The target is the cytotoxic translational repressor of a toxin-antitoxin stability system from Verrucomicrobiota.

Target sequence: MKSVRIEATLRKKIRGKPLAQRRAIGRRIAEIQEAIGKPHLHRGLGLRKLRDEYFEVRLGLQERLVFENTSDALVFEFIGNHDEVKRFLRGR

Starting nanobody, numbered sequentially along the chain: QVQLVESGGGLVQAGGSLRLSCAASGRASLLRIMGWFRQAPGKERESVAAIRLSGGSTHYADSVKGRFTISRDNSKNTVYLQMNSLKPEDTAVYYCAAQYFGNLWDPDWIFYWGQGTQVTVSS

Computed backbone of the complex, before any changes:
């Protein structure tokens, strides 16, 4: 199971959210950590490859959680809606 | 949802021992780290001990190393804190806490807290 890293700006944004939302994000991260590398566990996660090693996963209707799948860690970098994710990727 | 229920607190004389328990119920299978924080009156909540539920690696605050031992029973979704050689400065409310992820015991990622159990160490 790969380790999880949370980039500093994302950590700050999550810290400012209501507890229920933080719990939902944490639960989703744990699900991704368990499922990565096990294709039979990807169903129902809403996991989508973006480009390179970037992936997104849905958080309800509007938000996406973006991470990079590296050789040694899952690096969670961004949360935002569809347009915000596209903008995030352009700066990469 | 996860609920954490602590037990085992109480009054004990200095040099004595107590064992705290924390049972996790609900969707506890995704929890990765559980452990204990404590808060004395007028002080900030501080970490005491943590255990990774897979593999069993542990972390302790310097102030409790050698005196406290954290352990787990995954079949019961329960963690224990054995507290030996208790000192008056160990007096606090002890809170069970749990994380969904992480390589480290990190307060920013504590997603569930128990209600707390009082530990009082008299001289």
């Amino acid at each position: 199971m790969k380790s999880v890293r949370i980039e500093a700006t994302l950590r700050k944004k999550i810290r400012g959210k209501p507890l229920a939302q933080r719990r939902a994000i944490g639960r989703r991260i744990a699900e991704i950590q368990e499922a990565i590398g096990k294709p039979h566990l990807h169903r129902g996660l809403g996991l989508r490859k973006l480009r390179d090693e970037y992936f997104e996963v849905r958080l309800g209707l509007q938000e996406r959680l973006v991470f990079e799948n590296t050789s040694d860690a899952l690096v969670f970098e961004f949360i935002g809606n569809h347009d915000e994710v596209k903008r995030f990727l352009r700066g990469r | 949802q996860v609920q954490l229920v602590e037990s085992g607190g109480g009054l004990v004389q200095a040099g004595g021992s107590l064992r705290l328990s924390c049972a996790a119920s609900g969707r506890a299978s995704l929890l990765r780290i559980m452990g204990w924080f404590r808060q004395a009156p007028g002080k900030e909540r501080e970490s005491v001990a943590a255990i990774r539920l897979s593999g069993g690696s542990t972390h302790y605050a310097d102030s409790v190393k050698g005196r406290f031992t954290i352990s787990r029973d995954n079949s019961k979704n329960t963690v224990y804190l054995q507290m030996n050689s208790l000192k008056p400065e160990d007096t606090a409310v002890y809170y069970c806490a749990a994380q969904y992820f992480g390589n480290l015991w990190d307060p920013d990622w504590i997603f569930y807290w128990g209600q707390g159990t009082q530990v009082t160490v008299s001289s």

All structures and binding outcomes described here are computed predictions, and none is an experimental measurement.

The first round mutates arginine 32 to lysine in the binder's CDR1, and predicted binding is essentially unchanged from the starting design, which remains the reference. Arg32 lies against target Met1 and hydrogen-bonds to target Gln33. Lysine keeps the Met1 contact and trades the hydrogen bond for a salt bridge with target Glu34, so one long, flexible cation appears able to replace another.

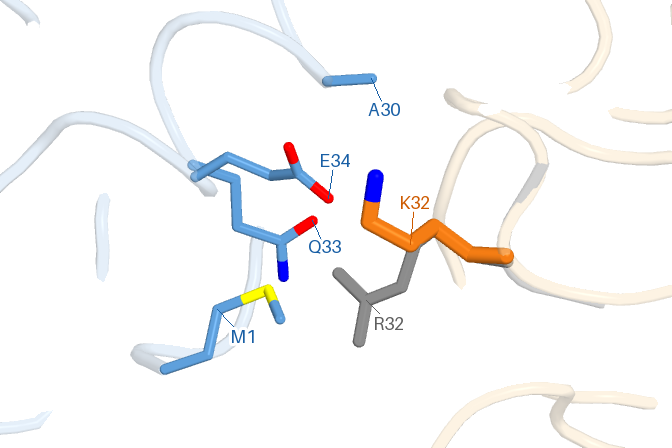
Arginine 32 to lysine near target Met1, Ala30, Gln33 and Glu34, with the old side chain in gray, the new one in orange and target residues in blue. In every panel, a dashed line is a polar contact in that particular model; only those that persist from model to model count as bonds in the text.

Mutating arginine 32 to isoleucine gives a much poorer predicted binder. The model no longer places the nanobody reliably, so no new contacts can be assigned. Isoleucine cannot hydrogen-bond to target Gln33 as arginine does, and its branching close to the backbone may fit this site badly.

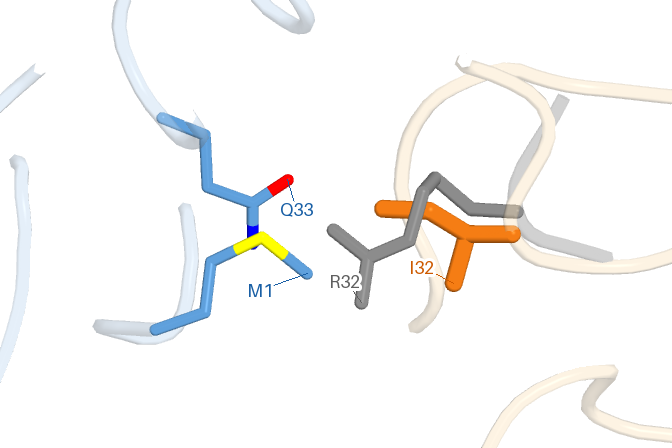
Arginine 32 to isoleucine, shown with target Met1 and Gln33.

In CDR3, tyrosine 100 to glutamine brings a large predicted loss. The tyrosine ring rests on Gly26, Arg27 and Ala30 of a target helix, where the small glycine and alanine leave room for a flat side chain. With glutamine the binding mode becomes uncertain, suggesting that an amide cannot cover this surface adequately.

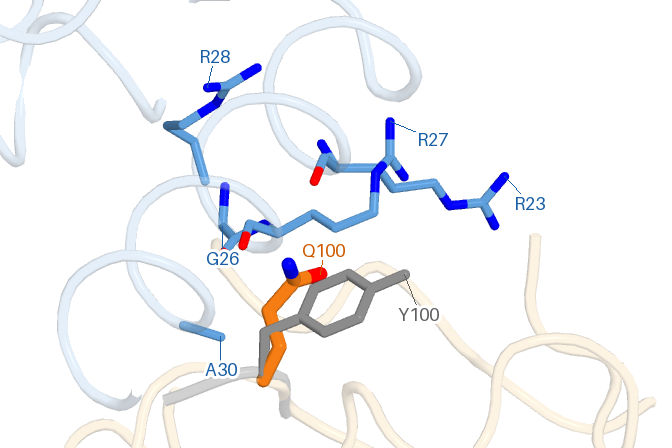
Tyrosine 100 to glutamine, overlaid on the reference pose near target Gly26, Arg27 and Ala30.

Arginine 32 to serine comes out level with the reference in the prediction. Serine makes no consistent contact with the target, and binder Leu30 also loses its contact with target Arg27. The arginine's interactions therefore seem dispensable in this design, which points to shape as the likelier problem with isoleucine.

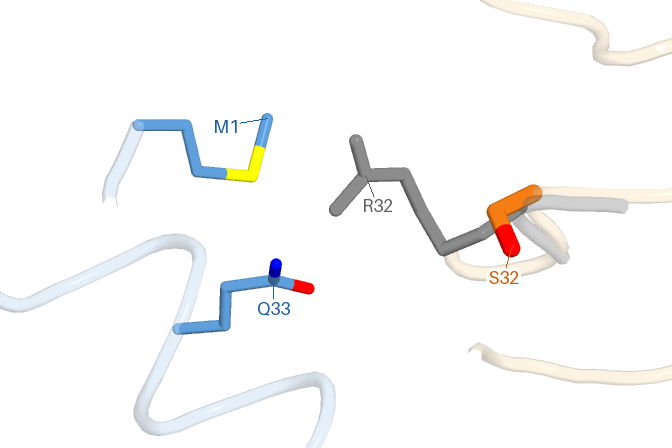
Arginine 32 to serine beside target Met1 and Gln33.

With tyrosine 100 to asparagine, predicted binding is far weaker, and the complex has no dependable arrangement. Asparagine is shorter than glutamine and offers even less surface to target Gly26, Arg27 and Ala30. Both amides thus support the inference that the aromatic ring matters here.

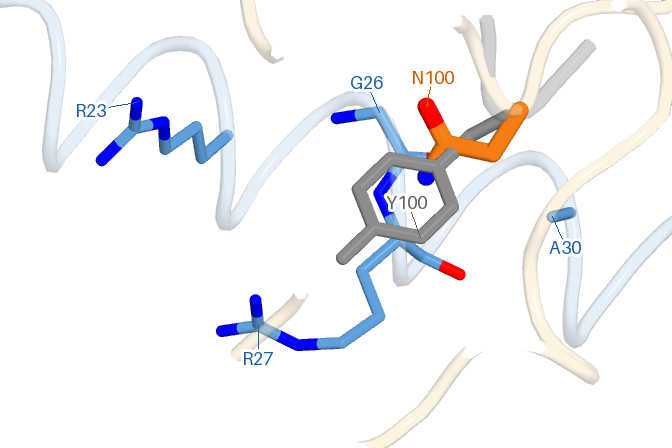
Tyrosine 100 to asparagine, superposed on the reference pose with target Arg23, Gly26, Arg27 and Ala30.

The next round changes glutamine 99 to isoleucine in CDR3, and the variant is inferior by the computed score. Neither side chain engages the target consistently, yet binder Asp108 loses its salt bridge with target Arg11. The effect is presumably indirect, perhaps a shift in the conformation of the loop.

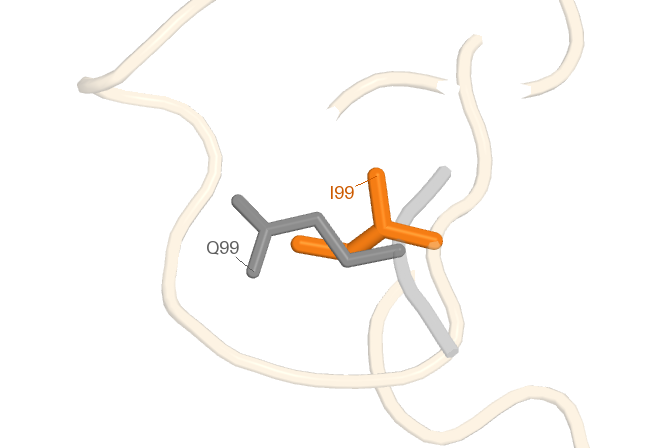
Glutamine 99 to isoleucine, with no target residue near enough to draw.

Tyrosine 112 to glycine, at the end of CDR3, makes little difference to predicted binding. The ring's contact with target Arg23 disappears, and binder Phe111 loses its packing on target Arg22 and its backbone hydrogen bond to Arg23. Meanwhile binder Arg27 moves away from the like-charged target Arg27, binder Arg27 and Ser29 form polar contacts with target Glu34, and binder Trp109 reaches target Gly26. These changes may offset one another, and the mutation is not kept.

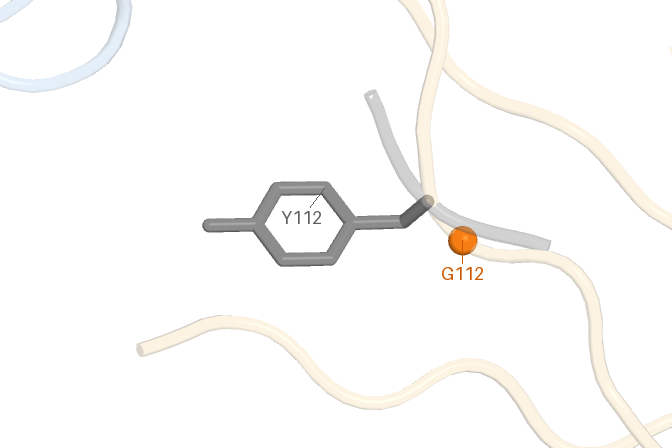
Tyrosine 112 to glycine, with the earlier binder overlaid on the new pose and no target residue close enough to show.

Two CDR3 mutations made together, phenylalanine 101 to tyrosine and phenylalanine 111 to tyrosine, come out behind in the prediction. Residue 101 keeps target Val4 and Ile29 but loses Ile6 and Gly26, while residue 111 keeps target Arg22 and Arg23 but also leaves Gly26. Binder Asp108 now packs against target Arg15, and the salt bridge from binder Arg27 to target Glu31 is lost. The rings seem less well seated, although the pair does not reveal which hydroxyl is responsible.

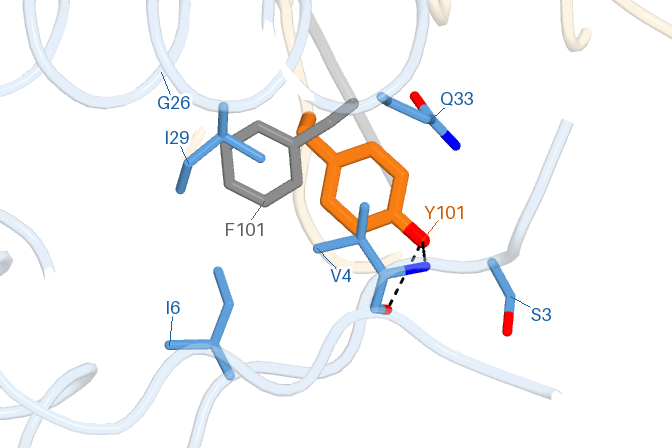
Phenylalanine 101 to tyrosine among target Val4, Ile6, Gly26 and Ile29.

Phenylalanine 111 to tryptophan yields a poorer predicted binder. The indole preserves the contacts with target Arg22, Arg23 and Gly26 and adds a hydrogen bond to the backbone of Arg22, but binder Asp108 loses its salt bridge with target Arg11. A larger ring may displace the neighboring loop enough to outweigh the local benefit.

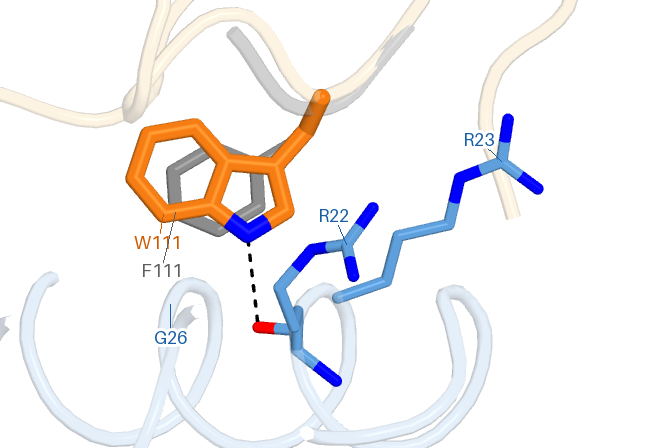
Phenylalanine 111 to tryptophan against target Arg22, Arg23 and Gly26.

In CDR1, isoleucine 33 to glycine produces a predicted gain and becomes the new reference. Neither residue is in steady contact with the target. Binder Leu30 loses its contact with target Arg27, and binder Asp106 and Asp108 both lose their salt bridges with target Arg11, so the contacts do not explain the improvement. Removing a bulky side chain may let the loops settle differently.

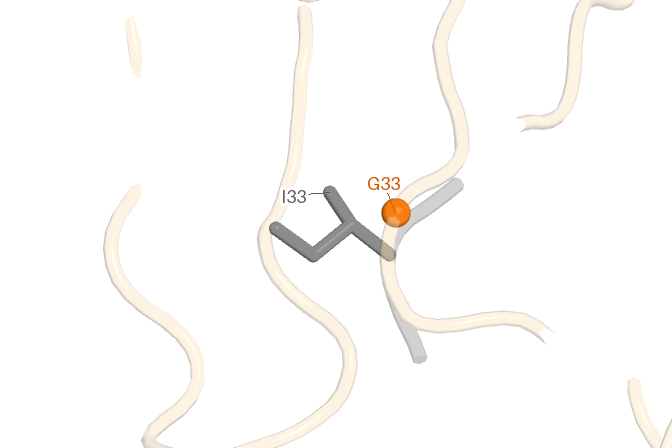
Isoleucine 33 to glycine, too distant from the target for any of its residues to appear.

On this background, phenylalanine 111 to histidine comes out ahead in the prediction and is carried forward. Histidine retains the packing against target Arg22 and Arg23 and the backbone hydrogen bond to Arg23, while the backbone of binder Asp108 gains a hydrogen bond to Arg22. A compact ring may let the loop approach more closely, which would also fit the losses with tryptophan and with the tyrosine pair.

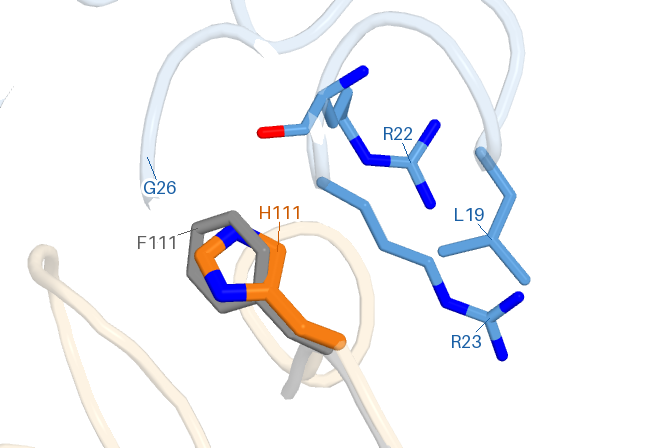
Phenylalanine 111 to histidine near target Leu19, Arg22, Arg23 and Gly26.

Tyrosine 100 to arginine is far inferior by the computed score. In the reference, the tyrosine covers target Gly26 and Arg27, whereas the variant cannot be docked with confidence. A positive charge is probably unwelcome on this arginine-rich helix, and arginine shares with the two amides the lack of an aromatic ring.

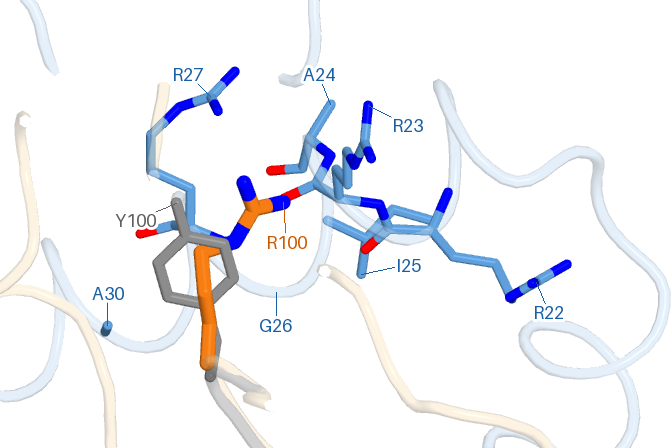
Tyrosine 100 to arginine, laid onto the reference pose beside target Arg23, Gly26, Arg27 and Ala30.

Combining glycine 102 to glutamate with leucine 104 to tyrosine in CDR3 gives a better predicted binder, and both mutations enter the reference. Neither original residue holds a steady contact. Glu102 now hydrogen-bonds to target Gln33, while Tyr104 lies against target Ile6 and Arg11 and hydrogen-bonds to the backbone of Ile6, in a strand. Binder Leu30 also regains target Arg27. The wider interface plausibly accounts for the gain, but the credit cannot be divided between the mutations.

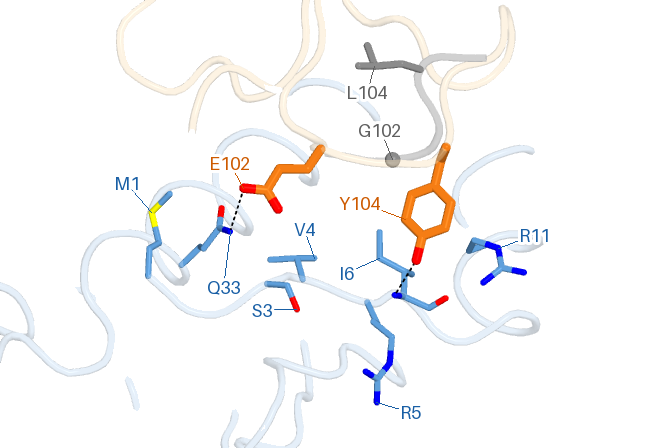
Leucine 104 to tyrosine and glycine 102 to glutamate near target Ile6, Arg11 and Gln33, with the earlier binder overlaid on the new pose.

When phenylalanine 101 to tyrosine is made alone, predicted binding is stronger, and the mutation is retained. Both rings sit against target Ile6, Gly26 and Ile29, and the hydroxyl has no identified partner, leaving the gain unexplained by contacts. The earlier loss with this mutation may have come from the accompanying Tyr111 or from the different background.

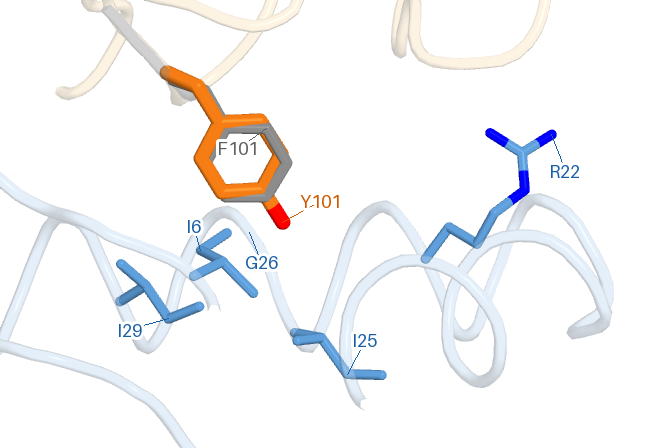
Phenylalanine 101 to tyrosine, shown with target Ile6, Ile25, Gly26 and Ile29.

Arginine 32 to tyrosine together with glutamate 102 to asparagine results in a large predicted loss. In the reference, binder Arg32 touches target Met1, hydrogen-bonds to Gln33 and the backbone of Ala30, and forms a salt bridge with Glu34, while binder Glu102 also bonds to Gln33. The variant has no trustworthy pose. Both partners of Gln33 change at once, so either mutation could be the cause.

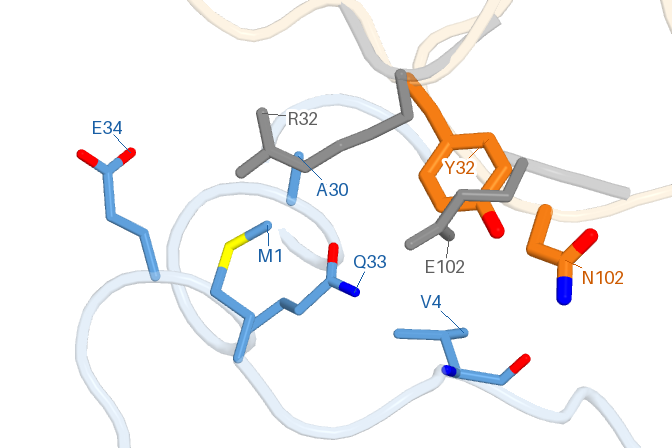
Arginine 32 to tyrosine and glutamate 102 to asparagine, superposed on the reference pose near target Met1, Ala30, Gln33 and Glu34.

Tyrosine 112 to serine comes out far behind in the prediction. It removes the ring that lies against target Arg23, and the placement of the nanobody becomes uncertain. Since glycine was tolerated here in the starting design, the ring is not always required. The present interface may depend on it more, or be less able to rearrange in compensation.

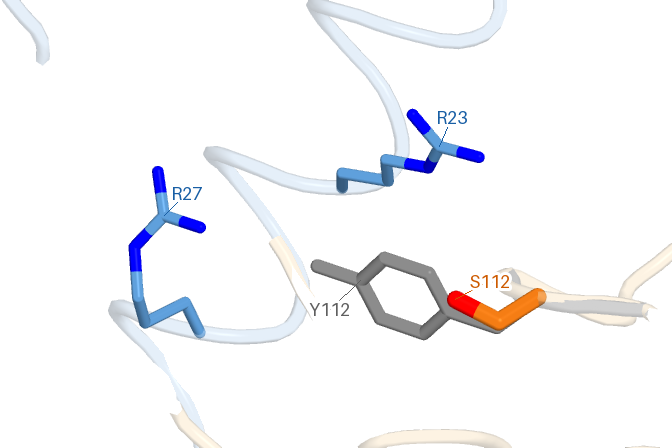
Tyrosine 112 to serine, overlaid on the reference pose with target Arg23 and Arg27.

For arginine 32 to histidine, predicted binding is much weaker. Histidine still reaches target Met1 and Gln33 but lacks the salt bridge with Glu34 and the hydrogen bond to the backbone of Ala30. Serine managed without such contacts in the starting design, so they may have become more important since. Alternatively, rigid bulk may fit poorly here, as the isoleucine and tyrosine variants also suggest.

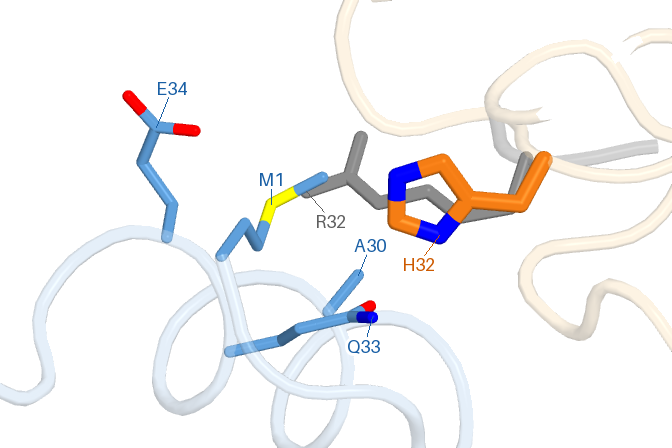
Arginine 32 to histidine among target Met1, Ala30, Gln33 and Glu34.

Reverting tyrosine 101 to phenylalanine while mutating aspartate 106 to glycine gives a comparable predicted binder, and the reference stands. Phe101 touches the same target Ile6, Gly26 and Ile29. Gly106 gives up the aspartate's salt bridge with target Arg15, and binder Tyr100 loses its contact with target Arg23. The salt bridge seems inessential, although opposing effects of the two mutations cannot be excluded.

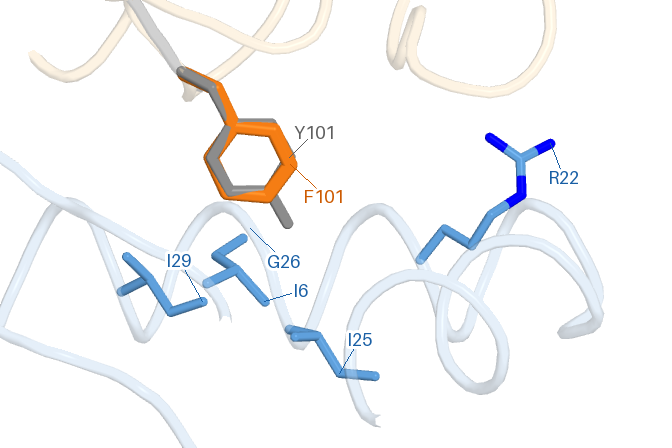
Tyrosine 101 to phenylalanine near target Ile6, Ile25, Gly26 and Ile29.

In CDR2, serine 54 to arginine brings neither a predicted gain nor a loss, and it is not adopted. Serine only grazes target Met1, whereas arginine packs against it and forms a salt bridge with target Glu34. Binder Arg32 already engages both residues in the reference, so another cation may add little.

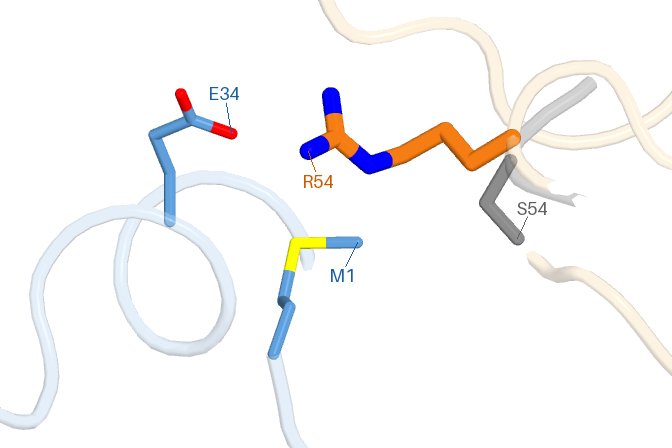
Serine 54 to arginine beside target Met1 and Glu34.

The best design overall carries isoleucine 33 to glycine, phenylalanine 101 to tyrosine, glycine 102 to glutamate, leucine 104 to tyrosine and phenylalanine 111 to histidine. It is a far better predicted binder than the starting nanobody, and its interface is modelled with confidence.

Final sequence: QVQLVESGGGLVQAGGSLRLSCAASGRASLLRGMGWFRQAPGKERESVAAIRLSGGSTHYADSVKGRFTISRDNSKNTVYLQMNSLKPEDTAVYYCAAQYYENYWDPDWIHYWGQGTQVTVSS

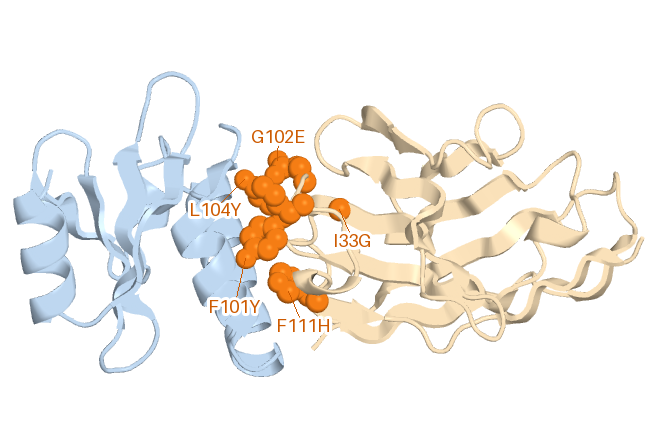
The whole final complex, with the target in pale blue, the binder in pale orange and the side chains that differ from the start as orange spheres.

The predictions favor a binder that lays CDR3 rings across the target's arginine-rich helices and the adjoining strand. The clearest preference is for Tyr100 over target Gly26, Arg27 and Ala30. Position 101 suits an aromatic against target Ile6, Gly26 and Ile29, with tyrosine preferred in the later background. Position 111 favors a compact histidine against target Arg22 and Arg23, with Tyr112 beside it on Arg23. Binder Trp109 covers target Arg11, Ile14 and Arg15, although its importance is untested.

Around this core, the predictions favor Tyr104 and Glu102 as a pair, reaching the backbone of target Ile6 and the side chain of Gln33, respectively. They also favor the long, flexible Arg32 toward target Gln33 and Glu34, and glycine at binder position 33, away from direct contact. The changes to avoid are amides or arginine at binder position 100, branched or ring side chains at 32, isoleucine at 99, a larger ring at 111 and, in the improved design, serine at 112. Salt bridges alone are an unreliable guide on this target, since one can be added without predicted benefit and others can be lost while predicted binding improves.